Biochemist: The target is the endonuclease domain of wheat dwarf virus replication-associated protein A: RVYSKYLFLTYPECTLEPQYALDSLRTLLNKYEPLYIAAVRELHEDGSPHLHVLVQNKLRASITNPNALNLRMDTSPFSIFHPNIQAAKDCNQVRDYITKEVDSDVNTAEWGTF

The starting antibody Fv is: VH: QVQLQESGPGLVKPSETLSLTCTVSGFSIDNEVWHWVRQAPGKGLEWLGVIDYTGRTLYNTPFTSRLTISVDTSKNQFSLKLSSVTAADTAVYYCARQSGVFILHWGQGTLVTVSS VL: EIVLTQSPDFQSVTPKEKVTITCRASQSVSTILHWYQQKPDQSPKLLIKHASVLASGIPSRFSGSGSGTDFTLTINSLEAEDAATYYCQQGYTSEWTFGQGTKLEIK

The predicted pose of the binder on its target:
């Protein structure tokens, strides 16, 4: 249950390319009129892949369906990644957090104006 | 804790339909992706098929004409039906819960013997 | 269909030895290759996920490596309880496949 213009999404065990995830989320969140999206793929401490996403919307998002922002793998649509969905309390801190550990451009995708 | 338990007849006659049910506890079946896998005695694991929370299914190619996987959300169960069985379908049948791109939880398995 | 071929099919091993099992995929599966352990009369148990990440509760003597088509499972100092059959599984495509299995027995 999230009610905010600003979303922080975490997809554990997620192997998706950041640009693919970003494009999918622009579609899923279209009615909230996204202004900025950053998607970052990184390895968790144990080596498991994780995807982090920061979204800034023009309109306040009202997320009550826990499956509303699920992403499907393009090579295997039965592989479904469920996010932890949070309101971003400080978008600057979230953006700094998700971008600090990235070691290459292939693990980051951004769209819009921060 | 997530628990999966297979149930159904242990003996099925040739040409009849094998029918199994997986009862899920600790998780809602509606939100997950579920598999059936079997293992003939002394043999390896064979993937049979999958059903997702939207009701979509995919079956291993050799089984597409004989296999049906379905869900009963009111009982938190999903089921396997395999029609026109032969002795080659004798196996331990496992239900399993997918997590991301792998299986995290397996049922205990149930042996089904196909014999006259 | 992606075929996974394991090697060896069977190995008789002495405790404390290092054991190496391979899995070759017929086409690239990236790192979406997992290992399961199955002890006699038990269900399979997840051992290694994403080619190299130990599953929760798995002893550190187990390790995995590889990407693309060639993958390796290693047991650095075999324990008696490691006698089991080991399977690789790819989750890269919708139709999942398992390797044929590698059975380890204690000498």
């Amino acid at each position: 249950r999230v009610y905010s213009k600003y979303l922080f999404l975490t997809y554990p065990e997620c192997t998706l390319e950041p640009q693919y995830a970003l494009d999918s989320l622009r579609t899923l969140l279209n009615k909230y009129e996204p202004l900025y999206i950053a998607a970052v793929r990184e390895l968790h401490e144990d080596g498991s892949p994780h995807l982090h996403v920061l979204v800034q919307n023009k309109l306040r998002a009202s997320i009550t369906n826990p499956n509303a922002l699920n992403l499907r793998m393009d090579t295997s649509p039965f592989s479904i990644f469920h996010p932890n969905i949070q309101a971003a309390k400080d978008c600057n801190q979230v953006r700094d957090y998700i971008t600090k550990e990235v070691d290459s451009d292939v693990n980051t995708a951004e769209w819009g104006t921060f | 804790q997530v628990q999966l338990q297979e149930s159904g007849p242990g003996l099925v006659k040739p040409s009849e339909t094998l029918s199994l049910t997986c009862t899920v506890s600790g998780f809602s079946i509606d939100n997950e992706v579920w598999h059936w896998v079997r293992q003939a005695p002394g043999k390896g694991l064979e993937w049979l098929g999958v059903i997702d929370y939207t009701g979509r299914t995919l079956y291993n190619t050799p089984f597409t004409s004989r296999l049906t996987i379905s869900v009963d959300t009111s009982k938190n169960q999903f089921s396997l039906k395999l029609s026109s069985v032969t002795a080659a379908d004798t196996a331990v049948y496992y239900c399993a819960r997918q997590s991301g791109v792998f299986i995290l939880h397996w049922g205990q398995g149930t042996l089904v013997t196909v014999s006259s | 269909e992606i075929v996974l071929t394991q090697s060896p099919d069977f190995q008789s091993v002495t405790p404390k030895e290092k054991v190496t099992i391979t899995c070759r995929a017929s086409q690239s599966v990236s790192t979406i290759l997992h290992w399961y352990q199955q002890k006699p009369d038990q269900s399979p148990k997840l051992l290694i996920k994403h080619a190299s990440v130990l599953a929760s509760g798995i002893p550190s003597r187990f390790s995995g490596s590889g990407s693309g088509t060639d993958f390796t499972l290693t047991i650095n100092s075999l324990e008696a309880e490691d006698a089991a059959t080991y399977y690789c599984q790819q989750g890269y495509t919708s139709e999942w496949t398992f390797g044929q299995g590698t059975k380890l027995e204690i000498k």

Structural biologist: All structures and binding outcomes here are predictions from modelled complexes, not measurements.

Biochemist: Numbering each chain sequentially, the first candidate has heavy T to S at position 57 and V to T at 101. Does it bind less or more avidly than the start?

Structural biologist: Less avidly, by prediction, so the start remains our reference. Heavy V101 in CDR-H3 rests against target F81, whereas threonine contacts target M73 instead. Position 57 only grazes target F78 either way, so the lost hydrophobic contact is the likelier cause.

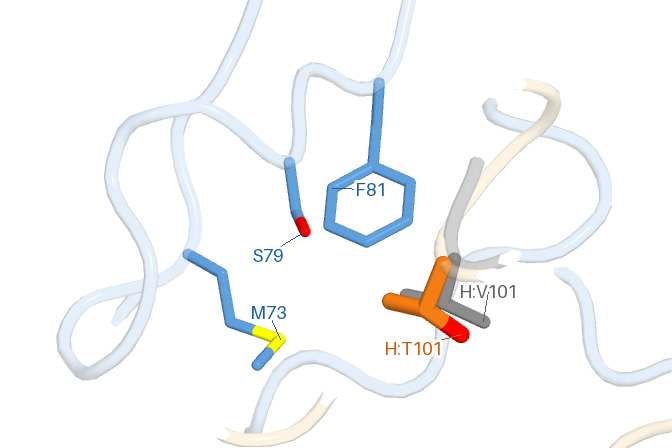
Heavy V to T at position 101 near target M73 and F81, with the old side chain gray, the new orange and target residues blue. Each close-up shows one of several predicted models, with close polar atoms joined by dashes; some don't hold up in repeat predictions, and the text doesn't count them.

Biochemist: Do heavy D to M at position 52 and R to W at 56 compromise recognition?

Structural biologist: Yes, predicted recognition suffers. Both CDR-H2 positions still touch target F78, but methionine cannot reproduce aspartate's salt bridge to target R72. Heavy Y53 also loses target N67, N70 and I80.

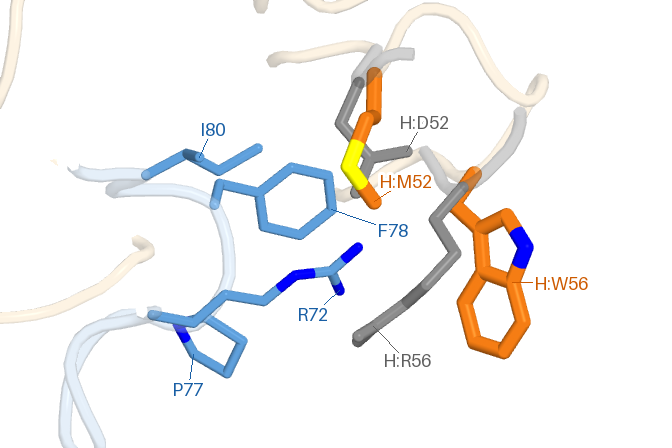
Heavy D to M at position 52 and R to W at 56, near target R72 and F78.

Biochemist: Following heavy L to D at position 58 and F to Y at 102, how does binding compare?

Structural biologist: It is predicted to be better, and this becomes the reference. Heavy Y102 keeps its ring against target E13 and adds a hydrogen bond, plausibly because a hydroxyl suits that carboxylate. Heavy D58 contacts target F78 as leucine does. Either substitution could contribute.

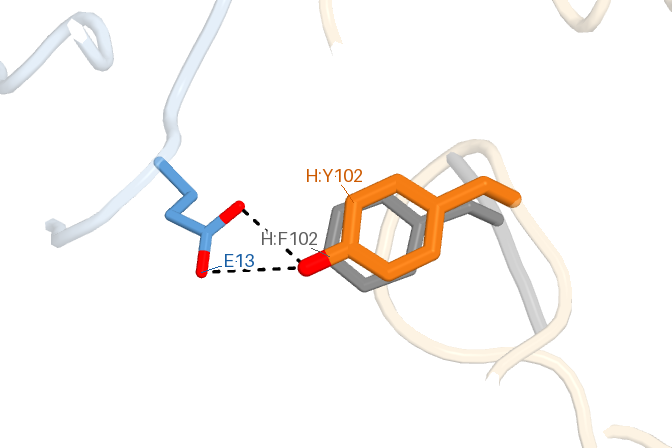
Heavy F to Y at position 102, beside target E13.

Biochemist: Would you expect heavy N to Y at position 31, T to S at 57, Q to E at 98 and V to T at 101 to destabilise the complex?

Structural biologist: No, predicted stability is about the same, and the reference stays. In CDR-H1, heavy Y31 replaces a hydrogen bond to target N67 with packing there and a bond to target N65. That may offset heavy 98 losing its bonds to target F78 and S79, and heavy 101 leaving target F81.

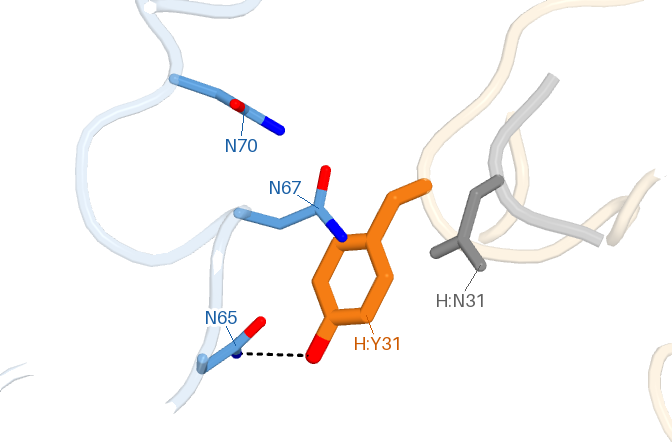
Heavy N to Y at position 31, near target N65 and N67.

Biochemist: Do just heavy T to S at position 57 and Q to E at 98 give better affinity?

Structural biologist: No, computed affinity is about equal. Heavy Q98 hydrogen-bonds to target S79 and the F78 backbone. Glutamate bonds to the target I80 backbone instead, which may compensate.

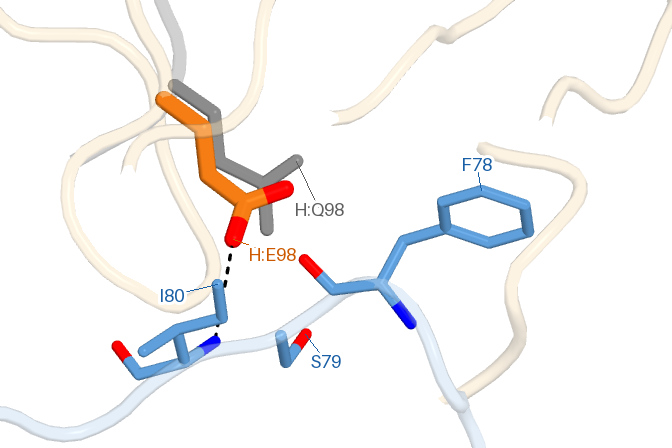
Heavy Q to E at position 98, near target F78, S79 and I80.

Biochemist: With heavy T to S at position 57 and V to T at 101 on this reference, is binding less or more avid?

Structural biologist: Less avid, the prediction says. Heavy 101 again trades target F81 for M73, and target R72 loses its salt bridge to heavy D52 and its hydrogen bond to heavy Y53.

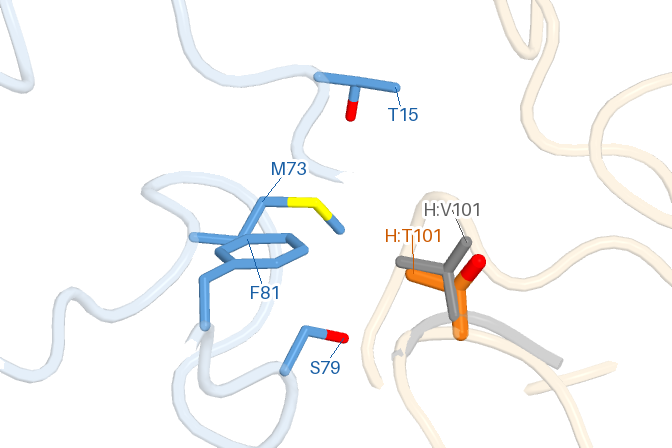
Heavy V to T at position 101, near target M73 and F81.

Biochemist: Does heavy V to T at position 101, with light G to H at 91, T to I at 93 and S to A at 94, compromise recognition?

Structural biologist: Yes, severely in the model. Light H91 in CDR-L3 gains hydrogen bonds to target S76 and S79, but packing fades between light 94 and target S76 and F78, light Y92 and target T75, and heavy 101 and target F81. A ring replacing glycine may displace the loop.

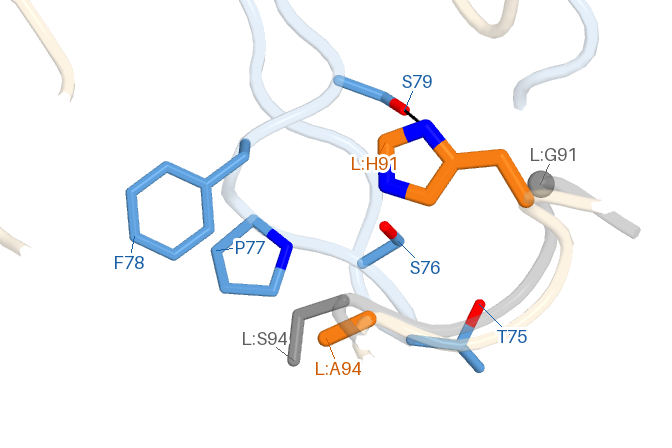
Light S to A at position 94 and G to H at 91, near target S76, F78 and S79.

Biochemist: How does binding compare after only heavy V to T at position 101 and light S to A at 94?

Structural biologist: It is predicted to be worse than the reference. Light A94 preserves contact with target S76 and F78, so suspicion falls on heavy T101, which loses target F81.

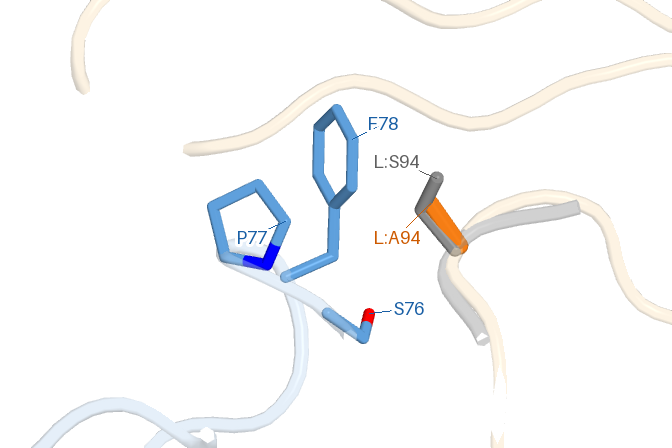
Light S to A at position 94, near target S76 and F78.

Biochemist: Would heavy D to L at position 52 and R to K at 56, with light H to L at 50 and S to V at 94, destabilise the complex?

Structural biologist: No, modelled stability is about unchanged. Heavy 52 loses its salt bridge to target R72, and light 50 its hydrogen bond to target E13, while the leucines retain contact with target F78 and P49 respectively. The contacts don't explain why those losses are tolerated.

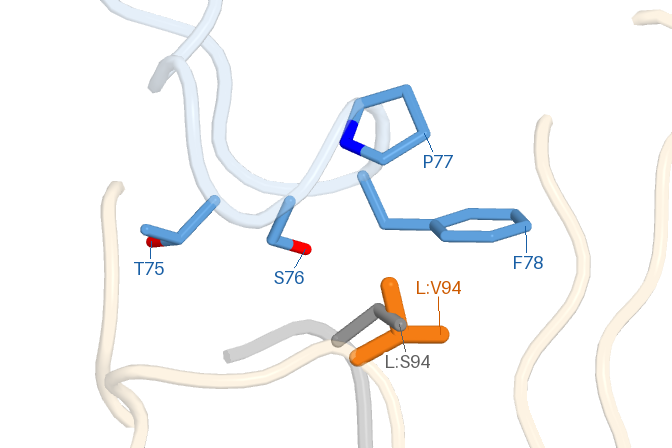
Light S to V at position 94, near target S76 and F78.

Biochemist: Do heavy Y to F at position 53 and Q to N at 98, with light I to S at 32 and W to H at 96, improve affinity?

Structural biologist: No, expected affinity is about equal. Heavy F53 loses the bond to target R72, the shorter heavy N98 keeps only the target F78 backbone bond, and light S32 leaves target T15 and M73. Light H96 hardly reaches the target. Gains elsewhere, including a heavy G100 backbone bond to target S79, may compensate.

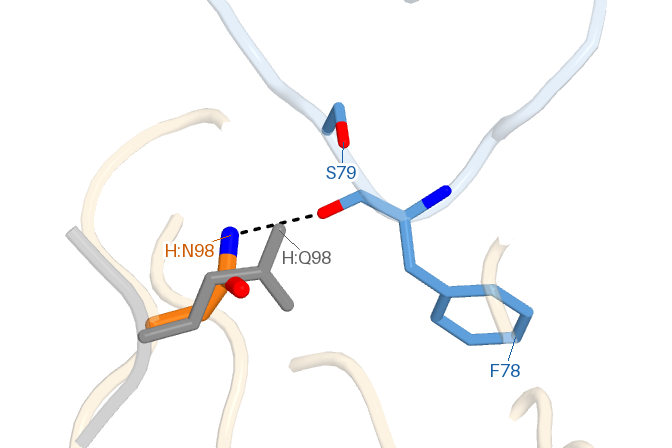
Heavy Q to N at position 98, near target F78 and S79.

Biochemist: Does the candidate with heavy N to G at position 31 and light T to I at 93 bind less or more avidly?

Structural biologist: Less avidly, as modelled. Heavy G31 makes a backbone bond to target H82 but gives up the bond to target N67. Light 93 remains peripheral, suggesting that a side chain at heavy 31 is useful.

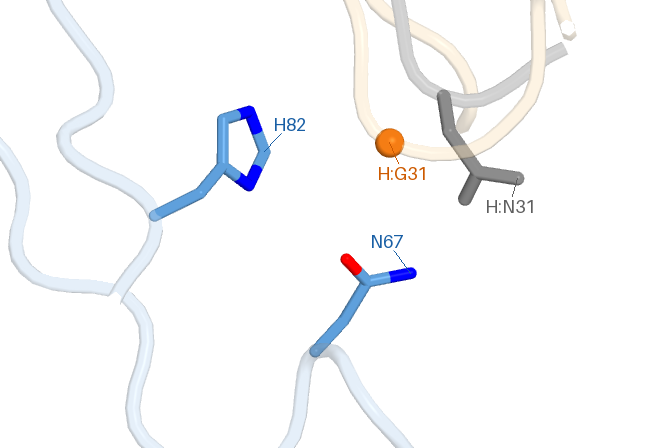
Heavy N to G at position 31, near target N67 and H82.

Biochemist: Do heavy D to L at position 58 and V to T at 101 compromise recognition?

Structural biologist: Yes, predicted recognition declines. Heavy 58 touches target F78 with either side chain, while the more polar heavy T101 again loses target F81. The effect of restoring leucine isn't isolated.

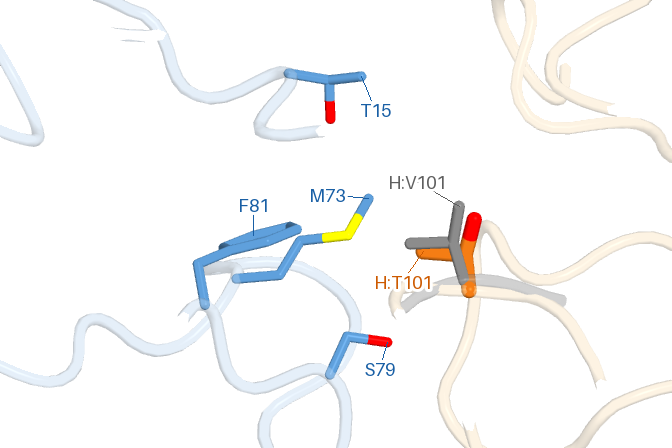
Heavy V to T at position 101, near target M73, S79 and F81.

Biochemist: Following heavy S to R at position 99 and Y to F at 102, how does binding compare?

Structural biologist: It is predicted to be comparable, so the reference stands. Heavy F102 loses the hydrogen bond to target E13, and heavy R99 only brushes target P12 and E13. Heavy Y53 regains target N67 and N70, perhaps helping to offset this and the lost bonds to target R72.

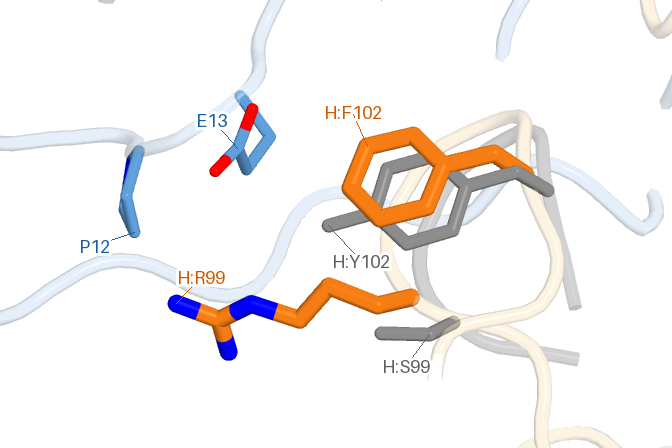
Heavy Y to F at position 102 and S to R at 99, near target P12 and E13.

Biochemist: Would you expect heavy N to Y at position 31, T to S at 57, G to H at 100 and V to T at 101 to destabilise the complex?

Structural biologist: No, it is predicted to be stabilised, and all four enter the reference. Where glycine offers almost nothing, heavy H100 bonds to the target P12 backbone and lies against target E13 and F81. It may cover F81 as heavy T101 shifts to target M73. Heavy Y31 again engages target N65 and N67, so histidine cannot take sole credit.

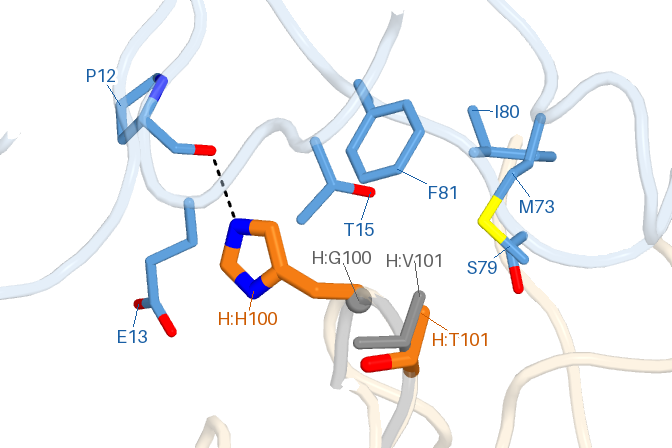
Heavy G to H at position 100 and V to T at 101, near target P12, E13, M73 and F81.

Biochemist: Do heavy D to W at position 52, R to V at 56 and S to T at 57, with light V to N at 53, give better affinity?

Structural biologist: No, predicted affinity is far poorer. Heavy W52 spreads over target R72, F78 and I80 without the salt bridge, and heavy Y31 loses target N65 and N67. The other substituted positions keep their packing. Since leucine at heavy 52 is tolerated in another candidate, bulk may matter beyond the lost charge.

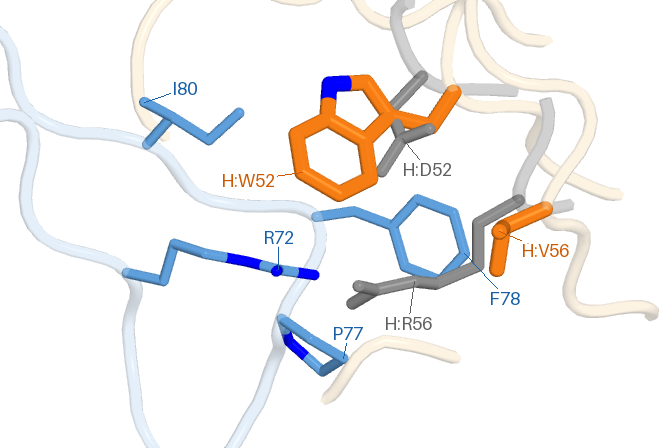
Heavy D to W at position 52 and R to V at 56, near target R72, F78 and I80.

Biochemist: With heavy E to T at position 32, R to Q at 56 and Q to I at 98, plus light K to R at 49, is binding less or more avid?

Structural biologist: Far less avid, by prediction. Heavy T32 loses the hydrogen bond to target H82, and nonpolar heavy I98 loses those to target F78 and S79. Light R49, in the framework, bridges to target D46 as well as E13, and heavy Q56 removes a like charge near target R72, but apparently neither compensates.

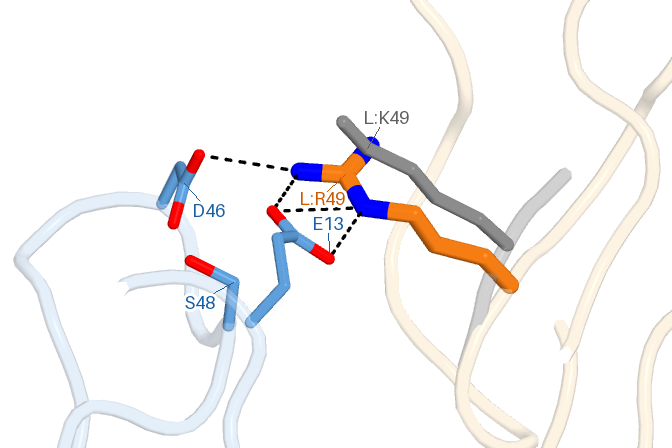
Light K to R at position 49, near target E13 and D46.

Biochemist: Do light S to A at position 94 and W to H at 96 compromise recognition?

Structural biologist: No, predicted recognition improves, making this the reference. Light A94 keeps target F78 and adds a backbone bond to target S76, while heavy T101 moves onto target F81. Neither residue at light 96 makes steady target contact, so any contribution there is probably indirect.

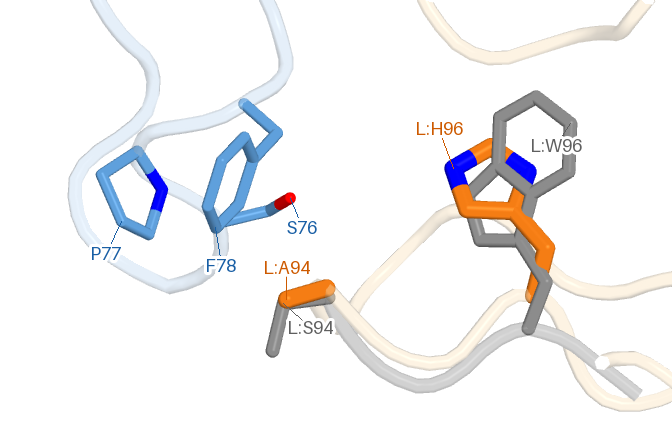
Light S to A at position 94 and W to H at 96, near target S76 and F78.

Biochemist: Following heavy V to F at position 50 and H to N at 100, how does binding compare?

Structural biologist: It is predicted to be far worse. Heavy N100 still touches target F81, but swaps the target P12 backbone bond for one to the E13 backbone and loses packing on E13. Heavy F50 still meets target F78, though its bulk may shift CDR-H1, which loses contacts with target N65, I80 and H82.

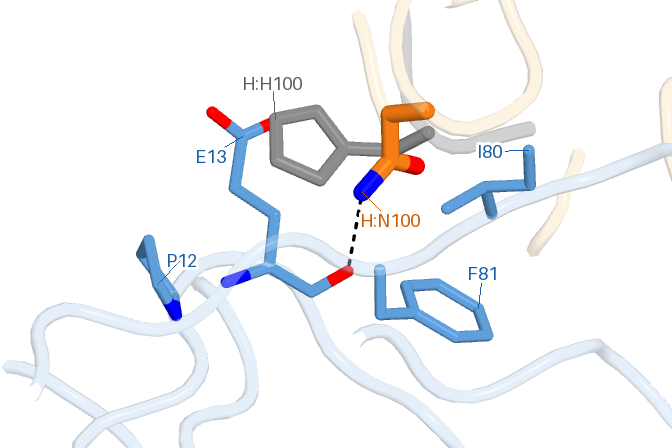
Heavy H to N at position 100, near target P12, E13 and F81.

Biochemist: Which candidate is best overall?

Structural biologist: The one carrying heavy Y31, S57, D58, H100, T101 and Y102 with light A94 and H96. Its interface is confidently modelled, and it is predicted to bind far better than the start: VH: QVQLQESGPGLVKPSETLSLTCTVSGFSIDYEVWHWVRQAPGKGLEWLGVIDYTGRSDYNTPFTSRLTISVDTSKNQFSLKLSSVTAADTAVYYCARQSHTYILHWGQGTLVTVSS VL: EIVLTQSPDFQSVTPKEKVTITCRASQSVSTILHWYQQKPDQSPKLLIKHASVLASGIPSRFSGSGSGTDFTLTINSLEAEDAATYYCQQGYTAEHTFGQGTKLEIK

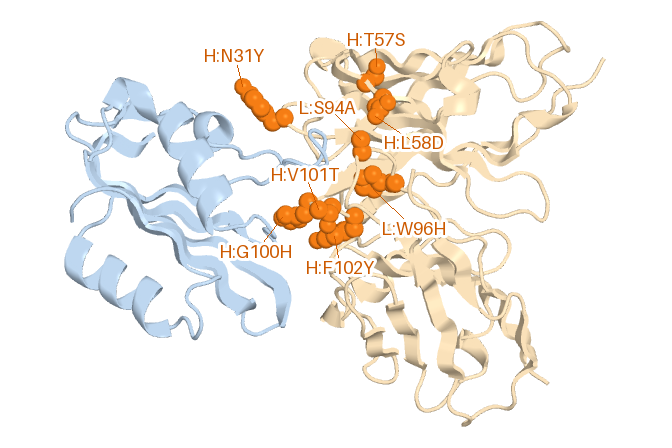
The whole final complex, with the target pale blue, the binder pale orange and side chains that differ from the start as orange spheres.

Biochemist: What does this target want from a binder?

Structural biologist: The predictions favour surrounding target F78 with heavy V33, V50, D52, R56 and D58 and light A94, with heavy D52 also pairing with target R72. Target E13 suits hydrogen-bond donors and positive charge, supplied by heavy Y102 and light H50 and K49. Target F81 appears to want packing from heavy V101 or H100. Heavy 98 favours a polar side chain, and heavy Y31 and E32 provide hydrogen bonds to target N65 and H82.

The predictions argue against large aromatics at heavy 50 and 52, glycine at heavy 31, isoleucine at heavy 98, histidine at light 91, and threonine at heavy 101 without compensating contacts. These substitutions all come in combinations, so each single-position preference remains an inference.